Mutating a nanobody against a CBS domain-containing protein

The target is a CBS domain-containing protein from Planctomycetota.

Target sequence: MQVKEVMTKDVATVDATATVEEAARMMADFNLGFLPVIHEQVTAGVITDRDLVVRVLAEKKDPQKTTVAQVMSPARQSPQDDSLDSGTGIATVAETCELAEAAALMDARGVRRAAVHDANYRITGIVSRADLPGAETAAHSI

Starting nanobody, numbered sequentially along the chain: EVQLVESGGGVVQPGGSLRLSCVASRIDFKNSFMAWYRQTPGNQRDWLATIKSESRIGYADSVKGRFTVSRDNAKNTVYLQMNSLRPEDTALYYCRDTTNGYWGQGTLVTVSS

Predicted structure:
Amino acid sequence: MQVKEVMTKDVATVDATATVEEAARMMADFNLGFLPVIHEQVTAGVITDRDLVVRVLAEKKDPQKTTVAQVMSPARQSPQDDSLDSGTGIATVAETCELAEAAALMDARGVRRAAVHDANYRITGIVSRADLPGAETAAHSI
Amino acid sequence: EVQLVESGGGVVQPGGSLRLSCVASRIDFKNSFMAWYRQTPGNQRDWLATIKSESRIGYADSVKGRFTVSRDNAKNTVYLQMNSLRPEDTALYYCRDTTNGYWGQGTLVTVSS
């Protein structure tokens, strides 16, 4: 069974030109920890609540004038690009990844959620560790 | 082909009301986050409201209490009820499917005496 069969497909997104204030409001109003960033029908990256703390608040940027594009983690441009895999507290997995493999990757990275990408590295969903095999064991590793 | 078609724009006096509609086609409408934005010339689009369901709605502070978003999943339609309109509400209003990143063509609202 592959990740695409159990992932949440209907994720809210934010446009790359949106302000970080808008992104924060969506996260708060919809209880979301991250948003895929879309521009012109293409995944441009991902922005997390941690990005807002670290890259906006800590750097004293104006939330009403700072765009999501300026602080997001950009989408992977090639297999060698690790932009989505670095520094944000979120991992990525392919849609075709097996459930047990995705669980092992998330456990190794210490993350509870992963963004799911297609073959073109576009974000197509979210998977939670709780929805994967061995979720009871992973809960004690916090 | 995905289409989002806004309607209901027009000219209204300050203090007046308008109701905008956005009809979506060829999307999984009932499972999409639908949103309204507006844009004035030379500026970026401003977020106004997002709706997932009647119990999951968010508003920008600038319109909270004056604007109400709603949806009718049987008609694949999202609405924006705009009350107590002001000259600064004059803009091109856009519908967006925020789940899939699609934009409508916009409908013009003009608030002037």
């Amino acid at each position: 069974m592959q990740v695409k069969e159990v992932m949440t497909k209907d994720v809210a997104t934010v446009d790359a030109t949106a302000t970080v204030e808008e992104a924060a409001r969506m996260m708060a109003d919809f209880n979301l920890g991250f948003l895929p960033v879309i521009h012109e029908q293409v995944t441009a990256g991902v922005i997390t609540d941690r990005d807002l703390v670290v890259r906006v608040l800590a750097e004293k940027k104006d939330p009403q004038k700072t765009t999501v594009a300026q602080v997001m983690s950009p989408a992977r441009q090639s297999p060698q690009d690790d932009s989505l895999d670095s520094g944000t507290g979120i991992a990525t997995v392919a849609e075709t990844c097996e459930l047990a493999e995705a669980a092992a990757l998330m456990d190794a990275r210490g993350v509870r959620r992963a963004a799911v990408h297609d073959a073109n590295y576009r974000i197509t969903g979210i998977v939670s560790r709780a929805d994967l095999p061995g979720a009871e064991t992973a809960a004690h590793s916090i | 082909e995905v289409q989002l078609v806004e309607s209901g724009g027009g000219v209204v006096q300050p203090g007046g009301s308008l109701r905008l509609s956005c009809v979506a086609s060829r999307i999984d409408f009932k499972n999409s986050f639908m949103a309204w934005y507006r844009q004035t010339p030379g500026n970026q689009r401003d977020w106004l409201a997002t709706i997932k369901s009647e119990s999951r709605i968010g508003y920008a502070d600038s319109v909270k209490g004056r604007f109400t978003v709603s949806r009718d999943n049987a008609k694949n339609t999202v609405y924006l009820q705009m009350n107590s309109l002001r000259p600064e509400d004059t803009a091109l209003y856009y519908c967006r499917d925020t789940t899939n990143g699609y934009w409508g063509q916009g409908t013009l609202v003009t608030v002037s005496s």

All structures and changes in binding here are computed predictions, and none has been confirmed by measurement.

Candidate 1. May I ask whether serine in place of the binder's Phe33, in CDR1, is bad news for binding? Result: Yes, very bad news, with far weaker binding predicted than for the parent, meaning the best design so far. Phe33 rests against the target's Val11, Ala12 and Phe30, and with serine no reliable binding arrangement emerges. A small polar side chain probably cannot cover this nonpolar patch. The starting design remains the parent.

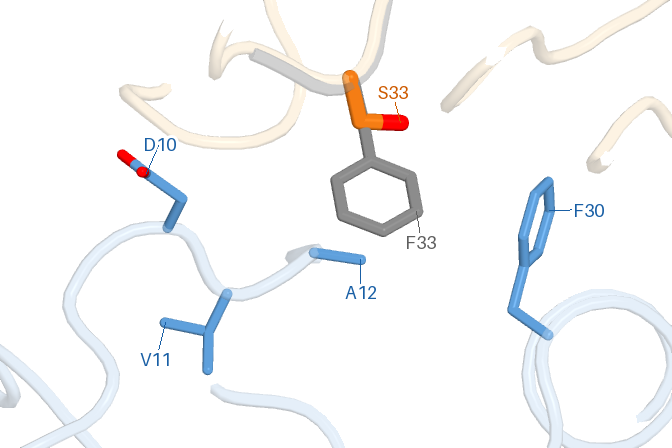
Serine in place of Phe33, laid onto the parent's pose near the target's Asp10, Val11, Ala12 and Phe30, with the old side chain gray, the new one orange and target residues blue. In every panel, a dashed line is a polar contact in that particular model; the text counts only contacts that most of the models share.

Candidate 2. Would serine in place of Gly58, in the binder's CDR2, tighten or loosen the grip on the target? Result: Tighten it, according to the prediction. Glycine only grazes Asp29 and Phe30 on a target helix, whereas serine sits against both and hydrogen-bonds to Asp29. Its short side chain seems to fill a gap while offering the carboxylate a hydroxyl partner. Elsewhere, the binder's Thr98 gains packing against the target's Thr13. This candidate becomes the parent.

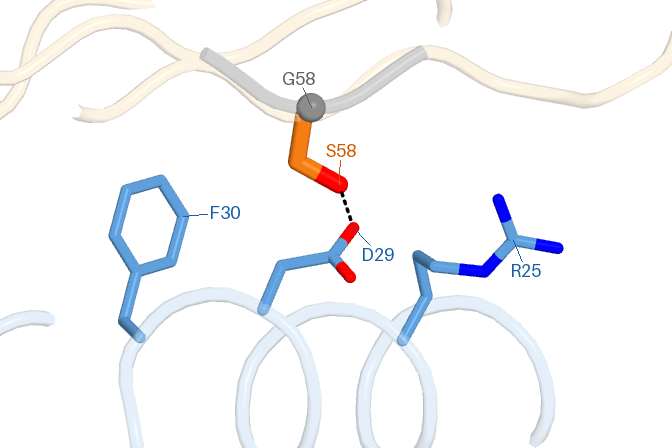
Serine in place of Gly58, with the target's Arg25, Asp29 and Phe30.

Candidate 3. How does isoleucine in place of the binder's Phe33 look for binding? Result: Very poor; predicted binding deteriorates sharply. In the parent, the ring lies against the target's Asp10, Val11, Ala12 and Phe30, but the isoleucine variant finds no convincing placement. Being hydrophobic is apparently not enough, and a branched side chain may lack the ring's reach and flat face. Phe33 stays.

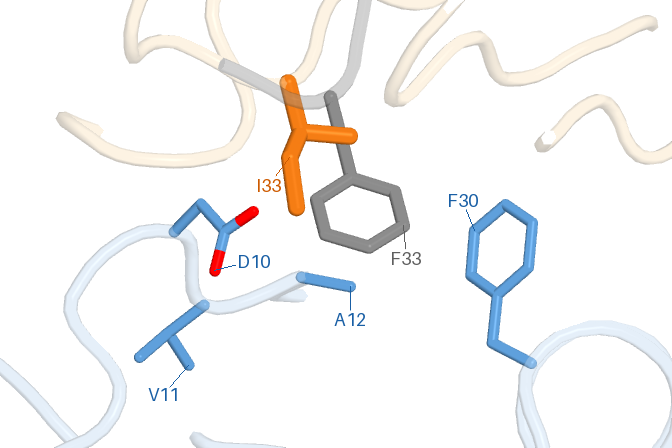
Isoleucine in place of Phe33, with the target's Asp10, Val11, Ala12 and Phe30.

Candidate 4. Would proline in place of the binder's Ser58 count as an affinity-maturing mutation? Result: No, it severely erodes predicted affinity. Serine hydrogen-bonds to the target's Asp29 and nestles against it and Phe30, while the proline variant cannot be positioned with confidence. Proline has no hydroxyl to donate, and its ring may also distort the CDR2 backbone. Ser58 is kept.

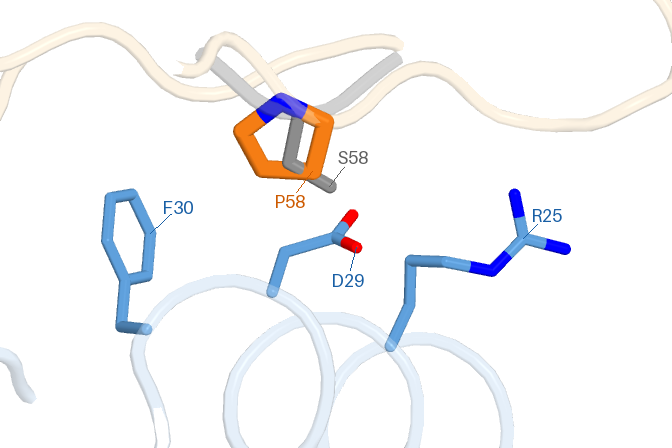
Proline in place of Ser58, with the target's Arg25, Asp29 and Phe30.

Candidate 5. Is it true, as my colleague thinks, that isoleucine in place of Tyr59, in CDR2, makes the nanobody bind more poorly than the parent? Result: Yes, the prediction sides with your colleague. Tyrosine only brushes the target's Arg25, and isoleucine makes no lasting contact. So small a loss hardly explains the outcome, though tyrosine may help support the binder's own structure beside Ser58. The parent is unchanged.

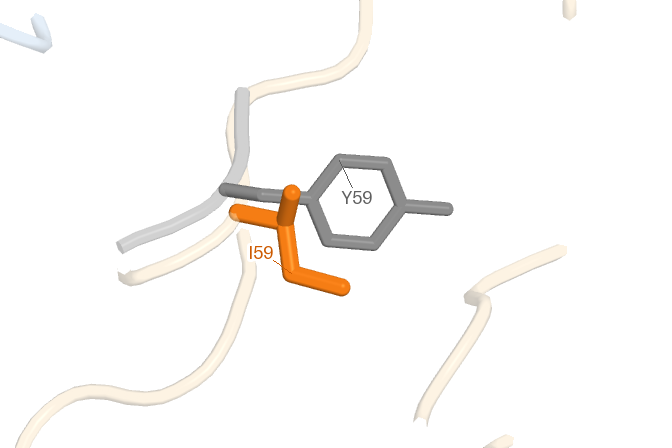
Isoleucine in place of Tyr59, with no target residue near enough to be drawn.

Candidate 6. If you don't mind my asking, is leucine in place of the binder's Ser58 bad news for binding? Result: Yes, predicted binding falls a long way. Serine fits against the target's Asp29 and Phe30, but leucine leaves the complex without a dependable arrangement. It cannot hydrogen-bond to Asp29 through its side chain, and since glycine does bind here in the model, bulk is probably the greater problem. The mutation is dropped.

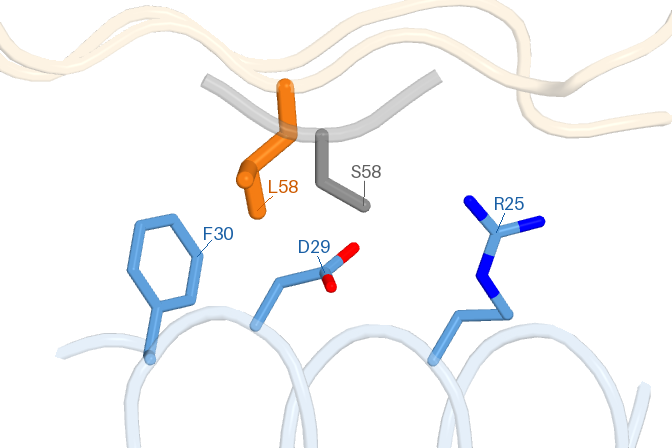
Leucine in place of Ser58, with the target's Arg25, Asp29 and Phe30.

Candidate 7. Would asparagine in place of Thr98, in the binder's CDR3, tighten or loosen the grip? Result: It is predicted to tighten it. Threonine hydrogen-bonds through its backbone to Thr13 in a target loop, including a backbone-to-backbone link, and also packs against that residue. Asparagine preserves the hydrogen bonding but gives up the packing, so the contacts do not account for the gain. This candidate is the new parent, carrying Ser58 and Asn98.

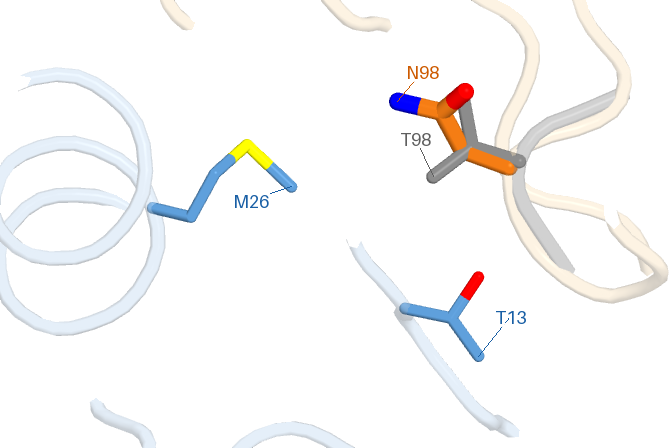
Asparagine in place of Thr98, with the target's Thr13 and Met26.

Candidate 8. How does glutamate in place of Ile57, in the binder's CDR2, look for binding? Result: Very poor, with a large predicted decline. Old and new residues alike make only glancing contact with the target's Phe30, which leaves the drop unexplained. A negative charge might be unwelcome near this acidic part of the target, or isoleucine might help hold CDR2 in shape. Ile57 is retained.

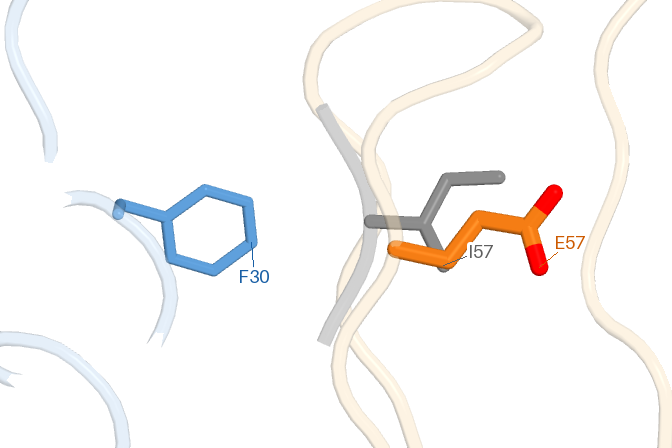
Glutamate in place of Ile57, with the target's Phe30.

Candidate 9. Would serine in place of Asn100, in the binder's CDR3, be considered affinity-maturing? Result: No, predicted affinity stays about flat. Asparagine skims the target's Ile38, Gln41 and Ile123, and serine still skims Ile38 and Gln41. With so little contact either way, exchanging one small polar residue for another seems to matter little. The parent keeps Asn100.

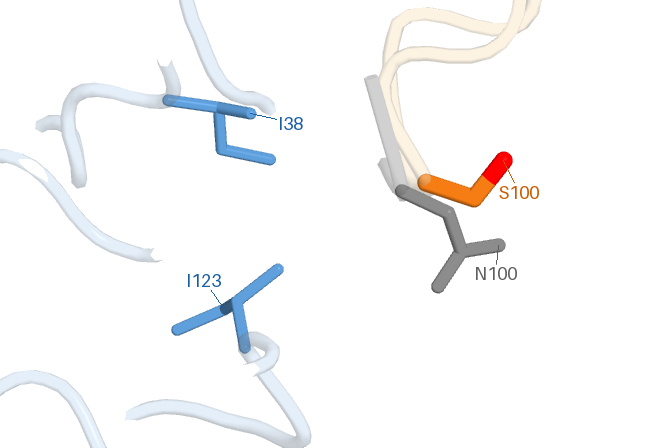
Serine in place of Asn100, with the target's Ile38 and Ile123.

Candidate 10. My colleague thinks that arginine in place of the binder's Ser58 gives poorer binding than the parent; what is your opinion? Result: Your colleague's view matches the prediction, and by a wide margin. Arginine could in principle form a salt bridge with the target's Asp29, yet serine's hydrogen bond and packing give way to no credible complex. The space beside Asp29 and Phe30 is probably too tight for a long side chain, even one of complementary charge. Serine stays.

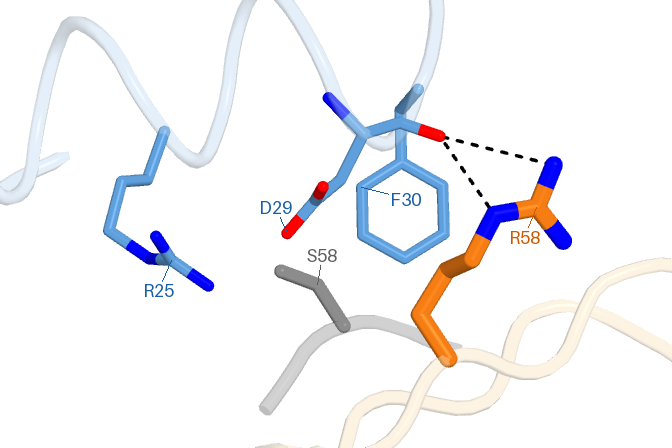
Arginine in place of Ser58, with the target's Arg25, Asp29 and Phe30.

Candidate 11. I would like to ask whether glutamine in place of the binder's Ser58 is bad news for binding. Result: Yes, much weaker binding is expected. Like serine, glutamine is neutral and could donate a hydrogen bond to the target's Asp29, but the model cannot settle on where this variant sits. Taken with leucine and arginine, this suggests a size limit that polarity does not overcome. The parent stands.

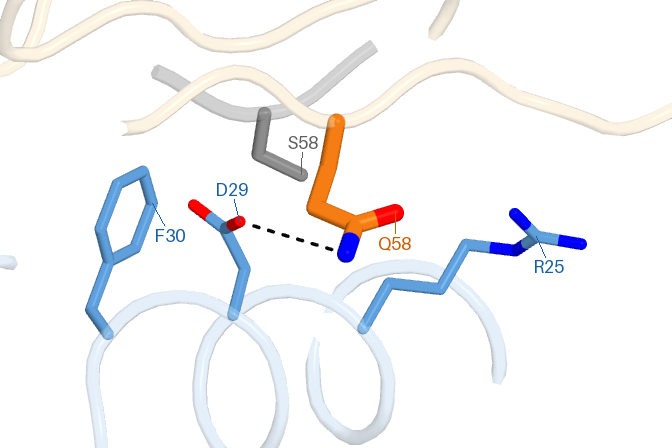
Glutamine in place of Ser58, with the target's Arg25, Asp29 and Phe30.

Candidate 12. Would methionine in place of Arg56, in the binder's CDR2, tighten or loosen the grip? Result: Loosen it, in the model. Arginine forms a salt bridge with the target's Asp10 while leaning on Phe30. Methionine keeps the Phe30 contact but has no charge to pair with Asp10, which likely explains the loss. Arg56 is kept.

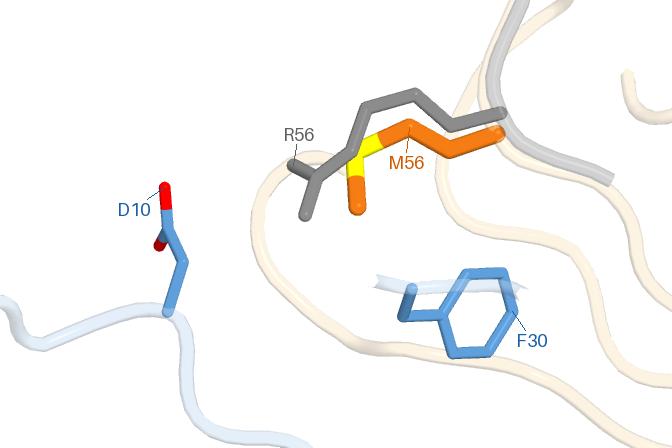
Methionine in place of Arg56, with the target's Asp10 and Phe30.

Candidate 13. How does isoleucine in place of the binder's Arg56 look for binding? Result: Poor; computed binding deteriorates. Packing against the target's Phe30 again survives while the salt bridge to Asp10 disappears, and the backbone of the binder's Tyr59 also loses its hydrogen bond to the target's Arg25. With straight and branched nonpolar replacements both falling short, the charge appears to be what matters. The mutation is set aside.

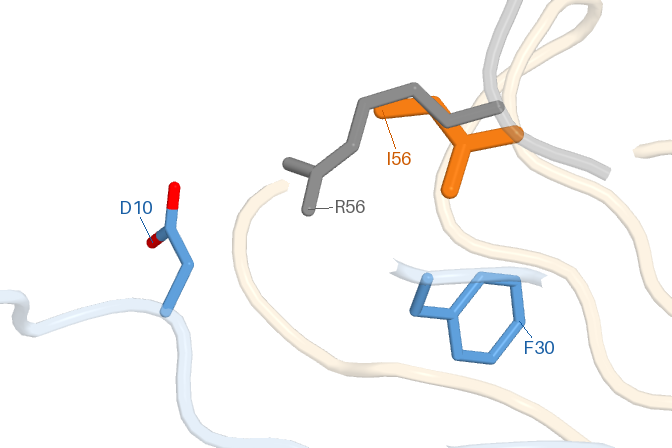
Isoleucine in place of Arg56, with the target's Asp10 and Phe30.

Candidate 14. Would serine in place of the binder's Asn98 be an affinity-maturing mutation? Result: No, computed affinity is roughly unchanged. Serine maintains the same backbone hydrogen bonding to the target's Thr13, as one might expect of a contact made by the main chain. The binder's Arg96 stops packing against the target's Asp15, at no evident cost. Asn98 remains in the parent.

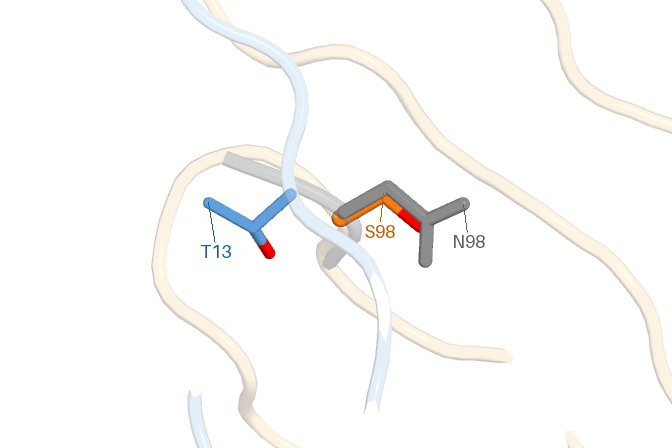
Serine in place of Asn98, with the target's Thr13.

Candidate 15. Is my colleague correct that tryptophan in place of Tyr102, in the binder's CDR3, binds the target more poorly than the parent? Result: No, predicted binding is comparable. Tyrosine lies against the target's Gln41 and hydrogen-bonds to Arg122, while tryptophan keeps only the Gln41 packing. Either that hydrogen bond contributes little or the larger ring makes up for it. Tyr102 stays.

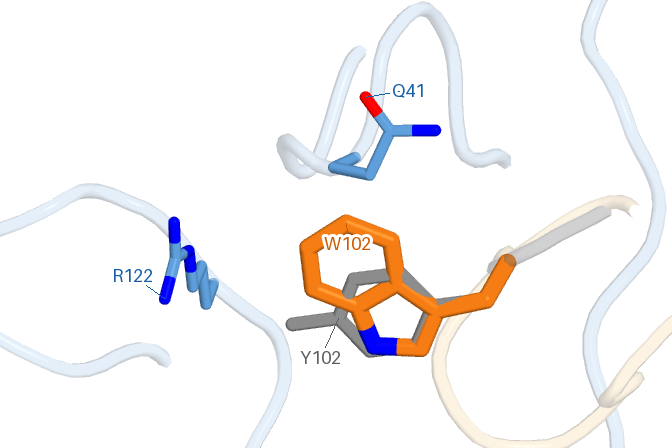
Tryptophan in place of Tyr102, with the target's Gln41 and Arg122.

Candidate 16. May I ask whether asparagine in place of Thr99, in the binder's CDR3, is bad news for binding? Result: Yes, it is predicted to weaken binding. Threonine both hydrogen-bonds to the backbone of the target's Val11 and packs against that residue. Asparagine retains the bond without the packing, which suggests that threonine's methyl group supplies useful nonpolar contact. The parent keeps Thr99.

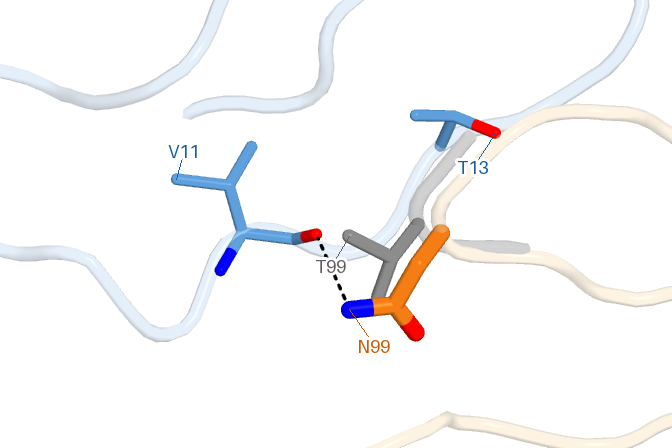
Asparagine in place of Thr99, with the target's Val11 and Thr13.

Candidate 17. Would histidine in place of the binder's Phe33 tighten or loosen the grip? Result: Loosen it greatly, the prediction says. Phenylalanine spans the target's Asp10, Val11, Ala12 and Phe30, whereas histidine yields no trustworthy fit. Its ring is flat but smaller and more polar. Alongside serine and isoleucine, this suggests the patch needs a side chain that is large, flat and nonpolar all at once. Phe33 is retained.

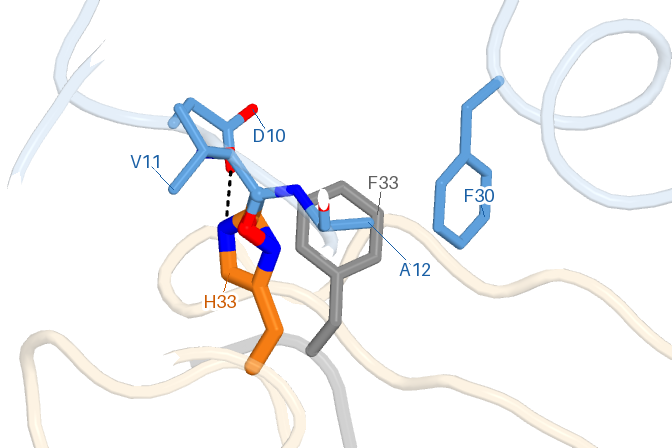
Histidine in place of Phe33, with the target's Asp10, Val11, Ala12 and Phe30.

Candidate 18. How does aspartate in place of Arg96, in the binder's CDR3, look for binding? Result: Very poor; predicted binding drops steeply. Arginine rests against the target's Asp15, while aspartate holds no stable contact and the nanobody shifts position. The binder's Tyr37 loses its hydrogen bond and packing with the target's Glu22, and its Thr50 comes away from the target's Met26. Since candidate 14 lost the Asp15 packing harmlessly, repulsion between the aspartates is a likelier cause. The mutation is not kept.

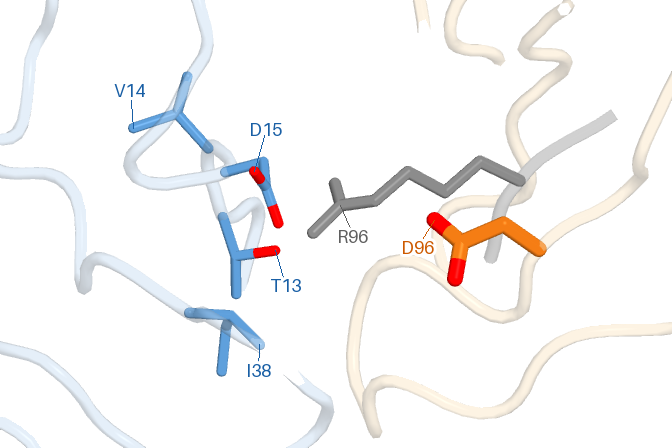
Aspartate in place of Arg96, with the target's Thr13, Val14, Asp15 and Ile38.

The best design overall is candidate 7, with serine in place of Gly58 and asparagine in place of Thr98. It is predicted to bind far better than the starting nanobody, and its modelled interface carries moderate confidence.

Final sequence: EVQLVESGGGVVQPGGSLRLSCVASRIDFKNSFMAWYRQTPGNQRDWLATIKSESRISYADSVKGRFTVSRDNAKNTVYLQMNSLRPEDTALYYCRDNTNGYWGQGTLVTVSS

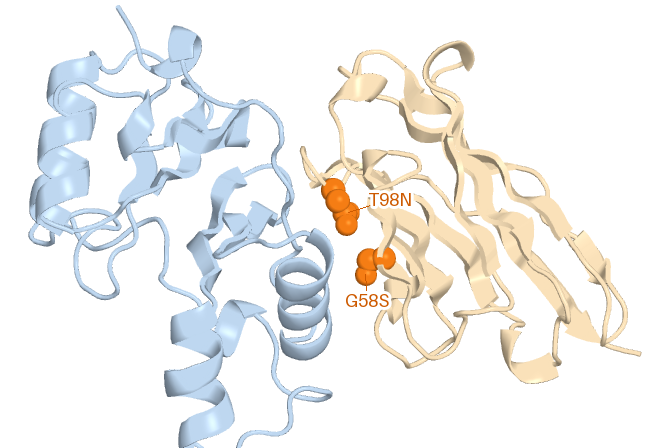
The whole final complex, with the target pale blue, the binder pale orange and the side chains that differ from the start as orange spheres.

What does this target want from a binder? The predictions favor phenylalanine at binder position 33, covering the target's Val11, Ala12 and Phe30, and a small hydrogen-bond donor, serine, at 58 beside the target's Asp29. They favor arginine at 56 and 96, facing the target's Asp10 and Asp15. Along the target's Val11 to Thr13 loop, they prefer asparagine or serine at binder position 98, where the backbone does the bonding, and threonine at 99 for both bonding and packing. The binder's Ile57 and Tyr59 are worth keeping despite little side-chain contact, while 100 tolerates serine and 102 tryptophan. The binder's Tyr37, Trp47 and Asp61 also meet the target's Glu22 and Arg25, though they were never varied. The predictions argue against smaller or more polar residues at 33, bulk or proline at 58, nonpolar replacements at 56, and negative charge at 57 or 96.